Researcher: An arginine on one of the target's helices sits against the nanobody's CDR3. The target is a secreted protein/lipoprotein from Streptomyces, possibly just one domain: MLDAYGHFWDEQVKAYSKGTEKGTDLEKYASTEALARALGDLASLHGSGNVTSGKPTHDAKVTALGLEKKLPEATITDCMDVSKWRTVNKKTGKALAAPKGKLTRYVSIVSAQKWGKQWMITKVESQHRSC

The starting nanobody, numbered sequentially rather than by an antibody scheme, is: QVQLVESGGRLVQTGGSLRLSCAASGDTFSRYVMGWFRQAPGKEREFVAAIAPGNGGAYYADSVAGRFTISRDNAKNTVALQMNSLKPEDTAIYYCAAFGPFGAVHSDIYWGQGTQVTVSS

Predicted starting complex, target first:
């Protein structure tokens, strides 16, 4: 399931770098709120003529499991660092300023569910606290 | 924090039109990307439309492009979705969403509670 989490971010970063989810496996690893958030971010990038450059880094571990449930689930706690993951203007390549007051290294709580044979990332919840 | 309340969902006939509205309260509405998502029974929540802050562009799912129009009124802190040429497959609970602040690569997201749209054949 941590492998699926890694793929989720790899596909999300790939999509954001192009400004579209087309040609990615994003929907293979993301569903529910996590997919909605990714698509919302992509819509913002597309509507403003921007893409991303770089990628986040992760320090992720499984902090809860419910494998006995009808729909197996897991919680991942991730110390994300987005300091080298920047929004850039697609035409000029210039980075946008980071929003004031936004942490660049912070805790995320991640929800995952196993749909058939595939672990899906269903929610990523930024905790607005630093690691 | 942002609180979102949708309204305007109802039963309409195929080919009809409907306007949804979303009232936002809380901080910094004008800095958020506003959007609409929908969830049909037995399906995943899917993207419908988004509009960037200021004079930023609108973005539409392929399934609604040319039929739906998103707009925002920063003075009233509202966002609207004008839905024309409605089809039965547009039947869903429609959710307003806010993503922000603008410029973040991994934005915060806030959801409304949804409004039901039903399109009869």
């Amino acid at each position: 399931m941590l492998d699926a989490y890694g793929h989720f971010w790899d596909e999300q970063v790939k999509a954001y770098s192009k400004g579209t989810e087309k040609g990615t496996d994003l929907e293979k690893y993301a569903s529910t709120e996590a997919l909605a958030r990714a698509l919302g971010d992509l819509a913002s990038l597309h509507g403003s003529g921007n893409v991303t450059s770089g990628k986040p880094t992760h320090d992720a571990k499984v902090t809860a499991l419910g494998l006995e449930k009808k729909l197996p689930e897991a919680t991942i706690t991730d110390c994300m660092d987005v300091s080298k993951w920047r929004t850039v203007n697609k035409k000029t390549g210039k980075a946008l300023a980071a929003p004031k007051g936004k942490l660049t290294r912070y805790v995320s709580i991640v929800s995952a569910q196993k749909w058939g044979k595939q672990w899906m990332i269903t929610k990523v919840e930024s905790q607005h606290r630093s690691c | 924090q942002v609180q979102l309340v949708e309204s305007g969902g109802r039963l309409v006939q195929t080919g009809g039109s409907l306007r949804l509205s979303c009232a936002a309260s809380g901080d910094t509405f004008s800095r958020y990307v506003m959007g609409w998502f929908r969830q049909a029974p037995g399906k995943e929540r899917e993207f419908v439309a988004a509009i960037a802050p200021g004079n930023g562009g609108a973005y539409y799912a392929d399934s609604v492009a040319g039929r739906f129009t998103i707009s925002r009124d920063n003075a009233k802190n509202t966002v609207a979705l004008q839905m024309n040429s409605l089809k039965p497959e547009d039947t869903a609970i429609y959710y307003c969403a806010a993503f922000g602040p603008f410029g973040a690569v991994h934005s915060d997201i806030y959801w409304g509670q949804g409004t039901q749209v039903t399109v009869s054949s």

Modeller: That arginine is R37. Every structure and binding effect here is a computed estimate, not a measurement.

Researcher: Binder Y59 in CDR2 rests on target A43 and H46, and F99 in CDR3 on target R37 and G40. Do Y59V and F99Y together leave affinity intact?

Modeller: No, predicted affinity drops sharply. No reliable pose emerges, so neither replacement can be singled out.

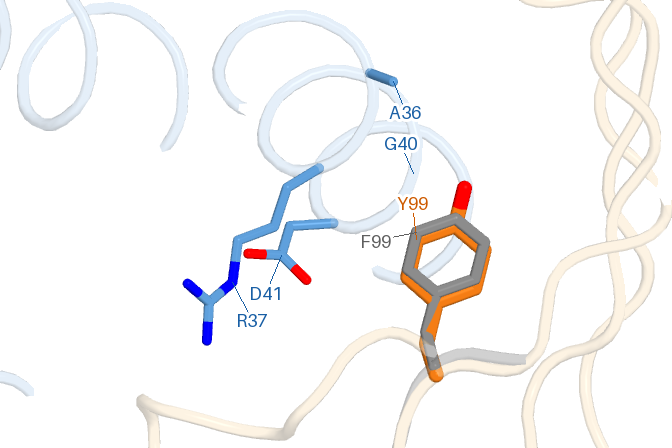
F99Y laid onto the earlier pose near target R37 and G40, with the old side chain gray, the new orange and target residues blue. Each close-up shows one of several predicted models, with close polar atoms joined by dashes; the discussion ignores those that don't recur across predictions.

Researcher: V33 in CDR1 touches target S44, and F102 in CDR3 touches target S48. Should V33T with F102L be avoided?

Modeller: No, the pair boosts predicted binding and becomes the baseline. T33 adds a hydrogen bond to S44, while L102 meets target L96. Either could help, as hydroxyl suits serine and leucine suits leucine.

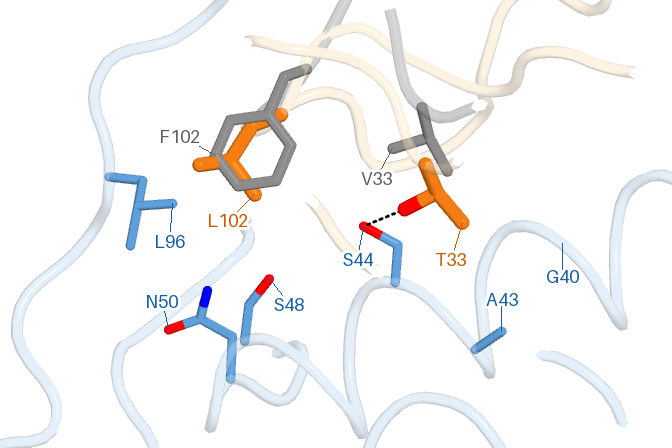
V33T and F102L with target S44, S48 and L96.

Researcher: T33 has that bond, and S107 in CDR3 hydrogen-bonds to target R37 and D41. Does T33I with S107D improve binding?

Modeller: No, modelled binding is far worse. The pose shifts, I33 lies on target G40 and S44, and D107 bonds to target S126 instead. Losing the hydroxyl and bringing an acid near D41 are both plausible costs.

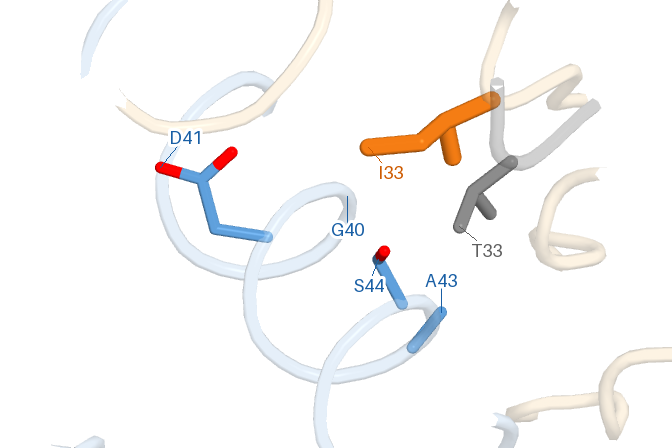
T33I with target G40 and S44.

Researcher: A104 in CDR3 leans on target P99. Does the A104S candidate bind more tightly than the baseline?

Modeller: No, predicted binding is essentially unchanged, so alanine stays. Serine only grazes target T87, P99 and K102, apparently gaining little from its hydroxyl.

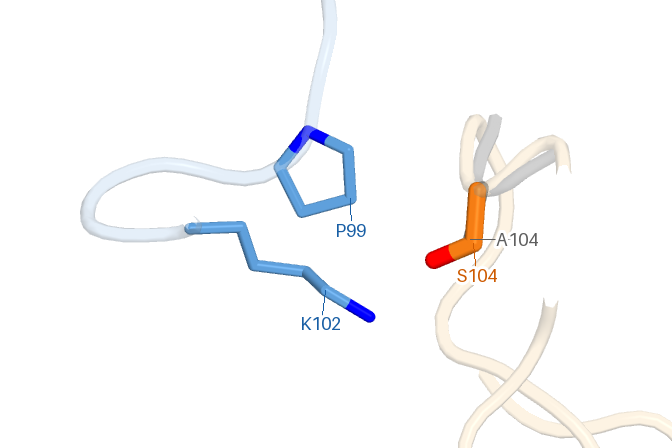
A104S with target P99 and K102.

Researcher: Binder L102 touches target L96. Does L102G make the association less stable?

Modeller: No, computed stability is about the same, and leucine stays. Glycine makes no lasting contact, but binder Y59 gains a hydrogen bond to target T20, perhaps compensating.

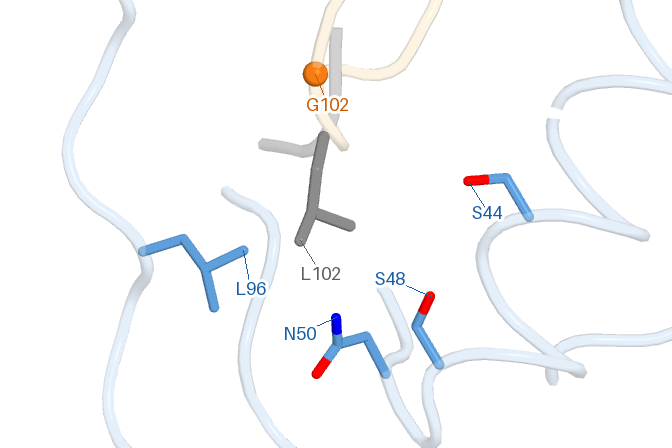
L102G with target S48 and L96.

Researcher: A52 in CDR2 sits on target G47, and G103 in CDR3 brushes target T87, L96, A97 and P99. Does affinity survive A52S with G103H?

Modeller: Not fully; predicted affinity drops. S52 still meets G47 and H103 contacts P99, but binder G57 loses its backbone bond to G47, and framework E44 its bond to target T32. Either enlargement might disturb the fit.

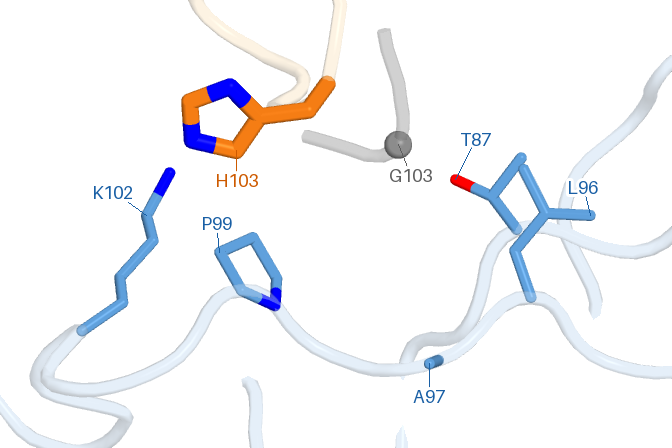
G103H with target T87, L96 and P99.

Researcher: Binder T33 still bonds to target S44. Should T33L be avoided?

Modeller: Yes, predicted binding falls. Leucine touches target A43 and S44 but cannot keep the hydrogen bond, and the same G57 and E44 bonds go. It is probably too bulky this near the helix.

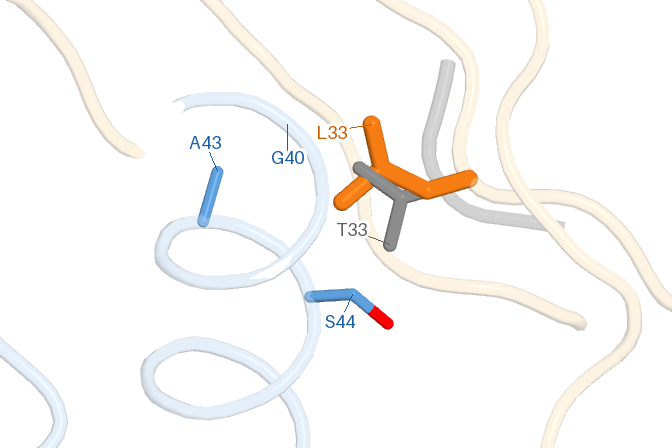
T33L with target A43 and S44.

Researcher: Besides T33 on target S44, A50 in CDR2 skims target A43. Does T33Y with A50M make it bind better?

Modeller: No, it is expected to bind far worse, with no dependable pose. Two large side chains may crowd the helix, though their effects can't be separated.

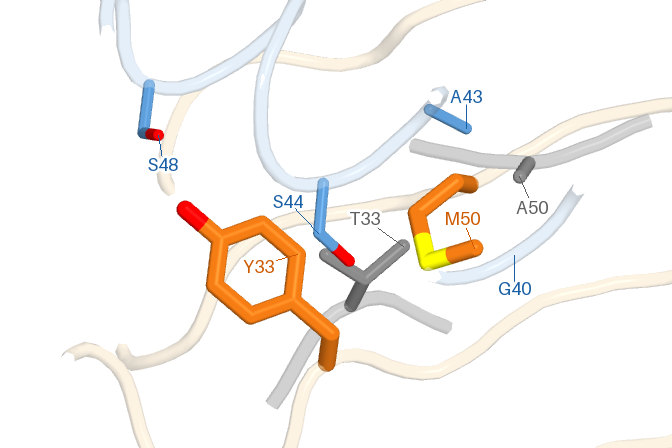
T33Y and A50M with target A43 and S44.

Researcher: H106 in CDR3 contacts target W9, R37 and V124, hydrogen-bonding to R37. Is H106P a tighter binder than the baseline?

Modeller: Yes, in the prediction, and it becomes the baseline. Proline gives up that bond but nestles against target W9, R37, M80 and W85, while binder S107 gains a backbone bond to target D41. A compact nonpolar ring likely suits this largely hydrophobic patch and may stiffen the loop.

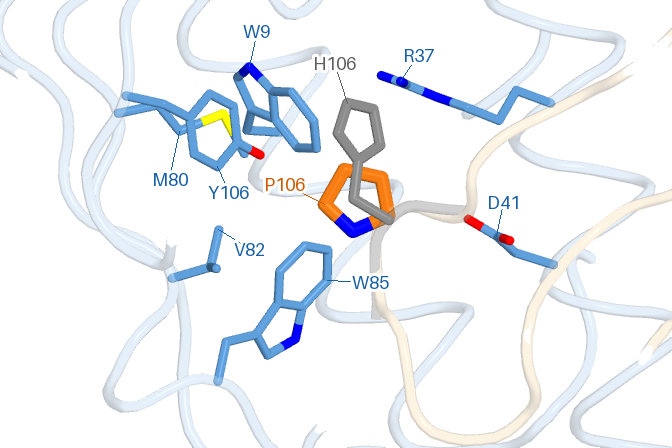
H106P with target W9, R37, M80 and W85.

Researcher: Binder F99 covers target R37 and G40. Does F99K destabilize the association?

Modeller: Yes, the modelled complex is much less stable. Lysine keeps both contacts and forms a salt bridge with target D41, yet the pose shifts. The bridge presumably cannot repay losing a flat ring and placing positive charge beside R37.

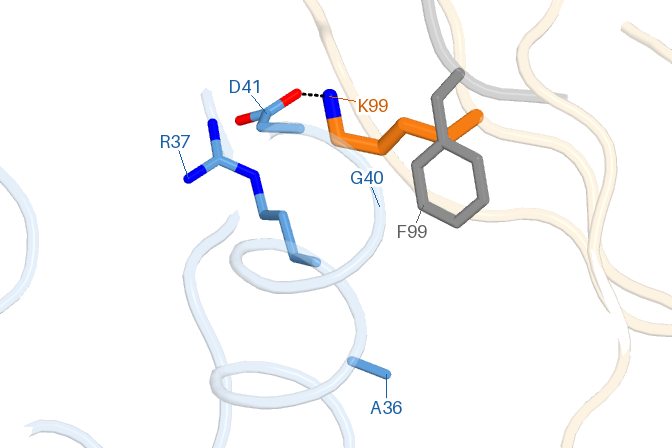
F99K with target R37, G40 and D41.

Researcher: From the same F99 on R37 and G40, does F99W leave affinity intact?

Modeller: No, computed affinity drops. Tryptophan keeps G40 but loses R37, and binder L102 leaves target L96. Ring size seems to matter as well as aromaticity.

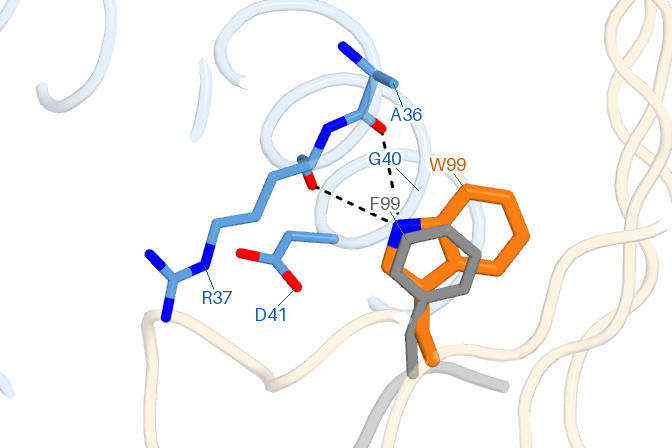
F99W with target R37 and G40.

Researcher: A58 in CDR2 has no lasting contact, and binder G103 brushes target T87, L96 and P99. Should A58P with G103L be avoided?

Modeller: No, predicted binding rises, making this the baseline. L103 lies against target W85, a natural hydrophobic partner, while P58 grazes target H46. The pose shifts: binder T33 loses its S44 bond, but Y59 bonds to target T20 and framework D62 pairs with target K22. Neither replacement can take sole credit.

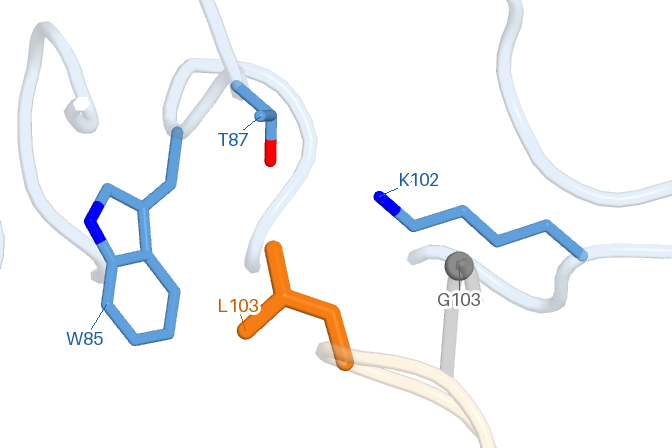
G103L with target W85 and T87, the old binder laid onto the new pose.

Researcher: Binder T33 now just skims target G40, A43 and S44. Y59 hydrogen-bonds to target T20 and E21 and rests on A43 and H46. Does T33N with Y59L improve binding?

Modeller: No, predicted binding is far worse. N33 bonds to the G40 backbone, but L59 reaches only target L42 and A43. Losing tyrosine's bonds is a plausible cause, though asparagine may contribute.

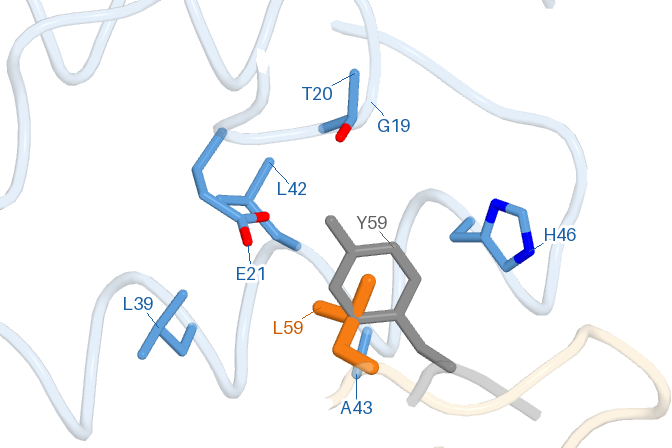
Y59L with target T20, E21, L42 and A43.

Researcher: Binder L102 now sits against target D41, L45 and T87. Does the L102H candidate bind more tightly than the baseline?

Modeller: No, modelled binding is weaker. Histidine keeps D41 and L45 but loses T87, and binder G57 loses its backbone bond. Since glycine was tolerated in the earlier pose, a poorly fitting polar ring may matter more than the missing leucine.

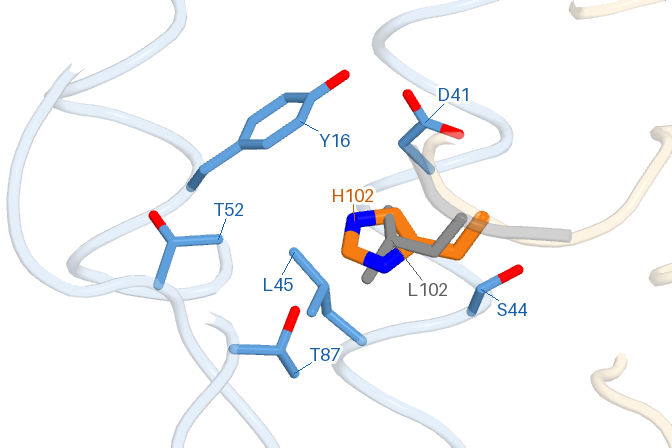
L102H with target D41, L45 and T87.

Researcher: Binder F99 covers target A36, R37 and G40, and the neighbouring G100 backbone bonds to R37. Does F99T with G100D make the association less stable?

Modeller: Yes, predicted stability falls steeply. Neither new residue holds a contact, the pose shifts, and CDR2's bonds to target G47 and T20 go. Losing the ring or glycine's flexibility could each be responsible.

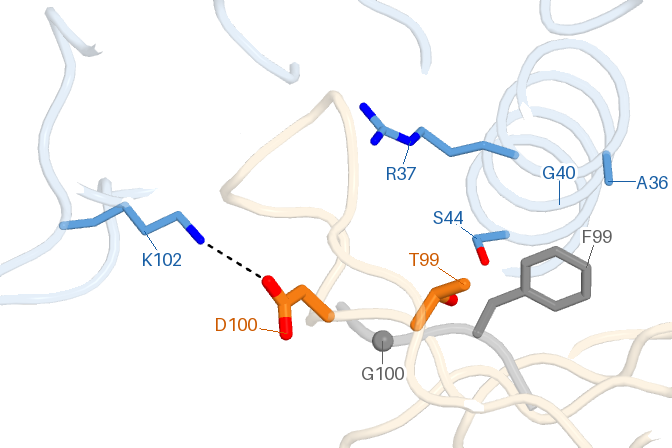
F99T and G100D with target A36, R37 and G40.

Researcher: P101 in CDR3 only grazes target R37. Does P101L preserve affinity?

Modeller: No, expected affinity drops. Leucine grazes R37 too, so direct contacts don't explain it. Binder G57 loses its backbone bond and F99 loses target A36, hinting that proline shapes the loop.

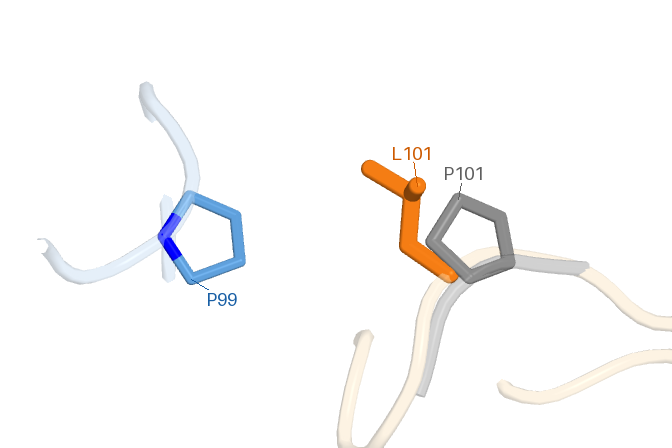
P101L with target P99.

Researcher: Which design is best overall?

Modeller: The one carrying V33T, A58P, F102L, G103L and H106P, predicted to bind far better than the start, with a confidently modelled interface: QVQLVESGGRLVQTGGSLRLSCAASGDTFSRYTMGWFRQAPGKEREFVAAIAPGNGGPYYADSVAGRFTISRDNAKNTVALQMNSLKPEDTAIYYCAAFGPLLAVPSDIYWGQGTQVTVSS

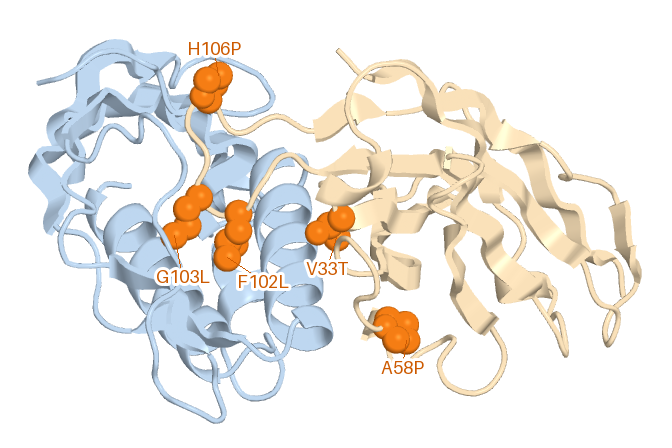
The final complex, target pale blue and binder pale orange, with side chains that differ from the start as orange spheres.

Researcher: What does this target want from a binder?

Modeller: The predictions favor close cover of its helix from A36 to G47. Binder F99 lies over A36, R37 and G40, while G100, S107 and D108 hydrogen-bond to R37, and framework aromatics F37, F47 and W111 cover target A36 and L39. In CDR2, Y59 bonds to target T20 and E21 and G57 to the G47 backbone, with D62 pairing with target K22 nearby.

In CDR3 they favor prolines at 101 and 106, leucine over histidine at 102, and leucine at 103 against target W85, though that one comes paired with P58. Binder position 33 seems best kept small. They disfavor lysine or tryptophan at binder position 99, and every candidate that replaces Y59 fares badly, albeit alongside another replacement. A new salt bridge or hydrogen bond appears to be no substitute for fit along the helix.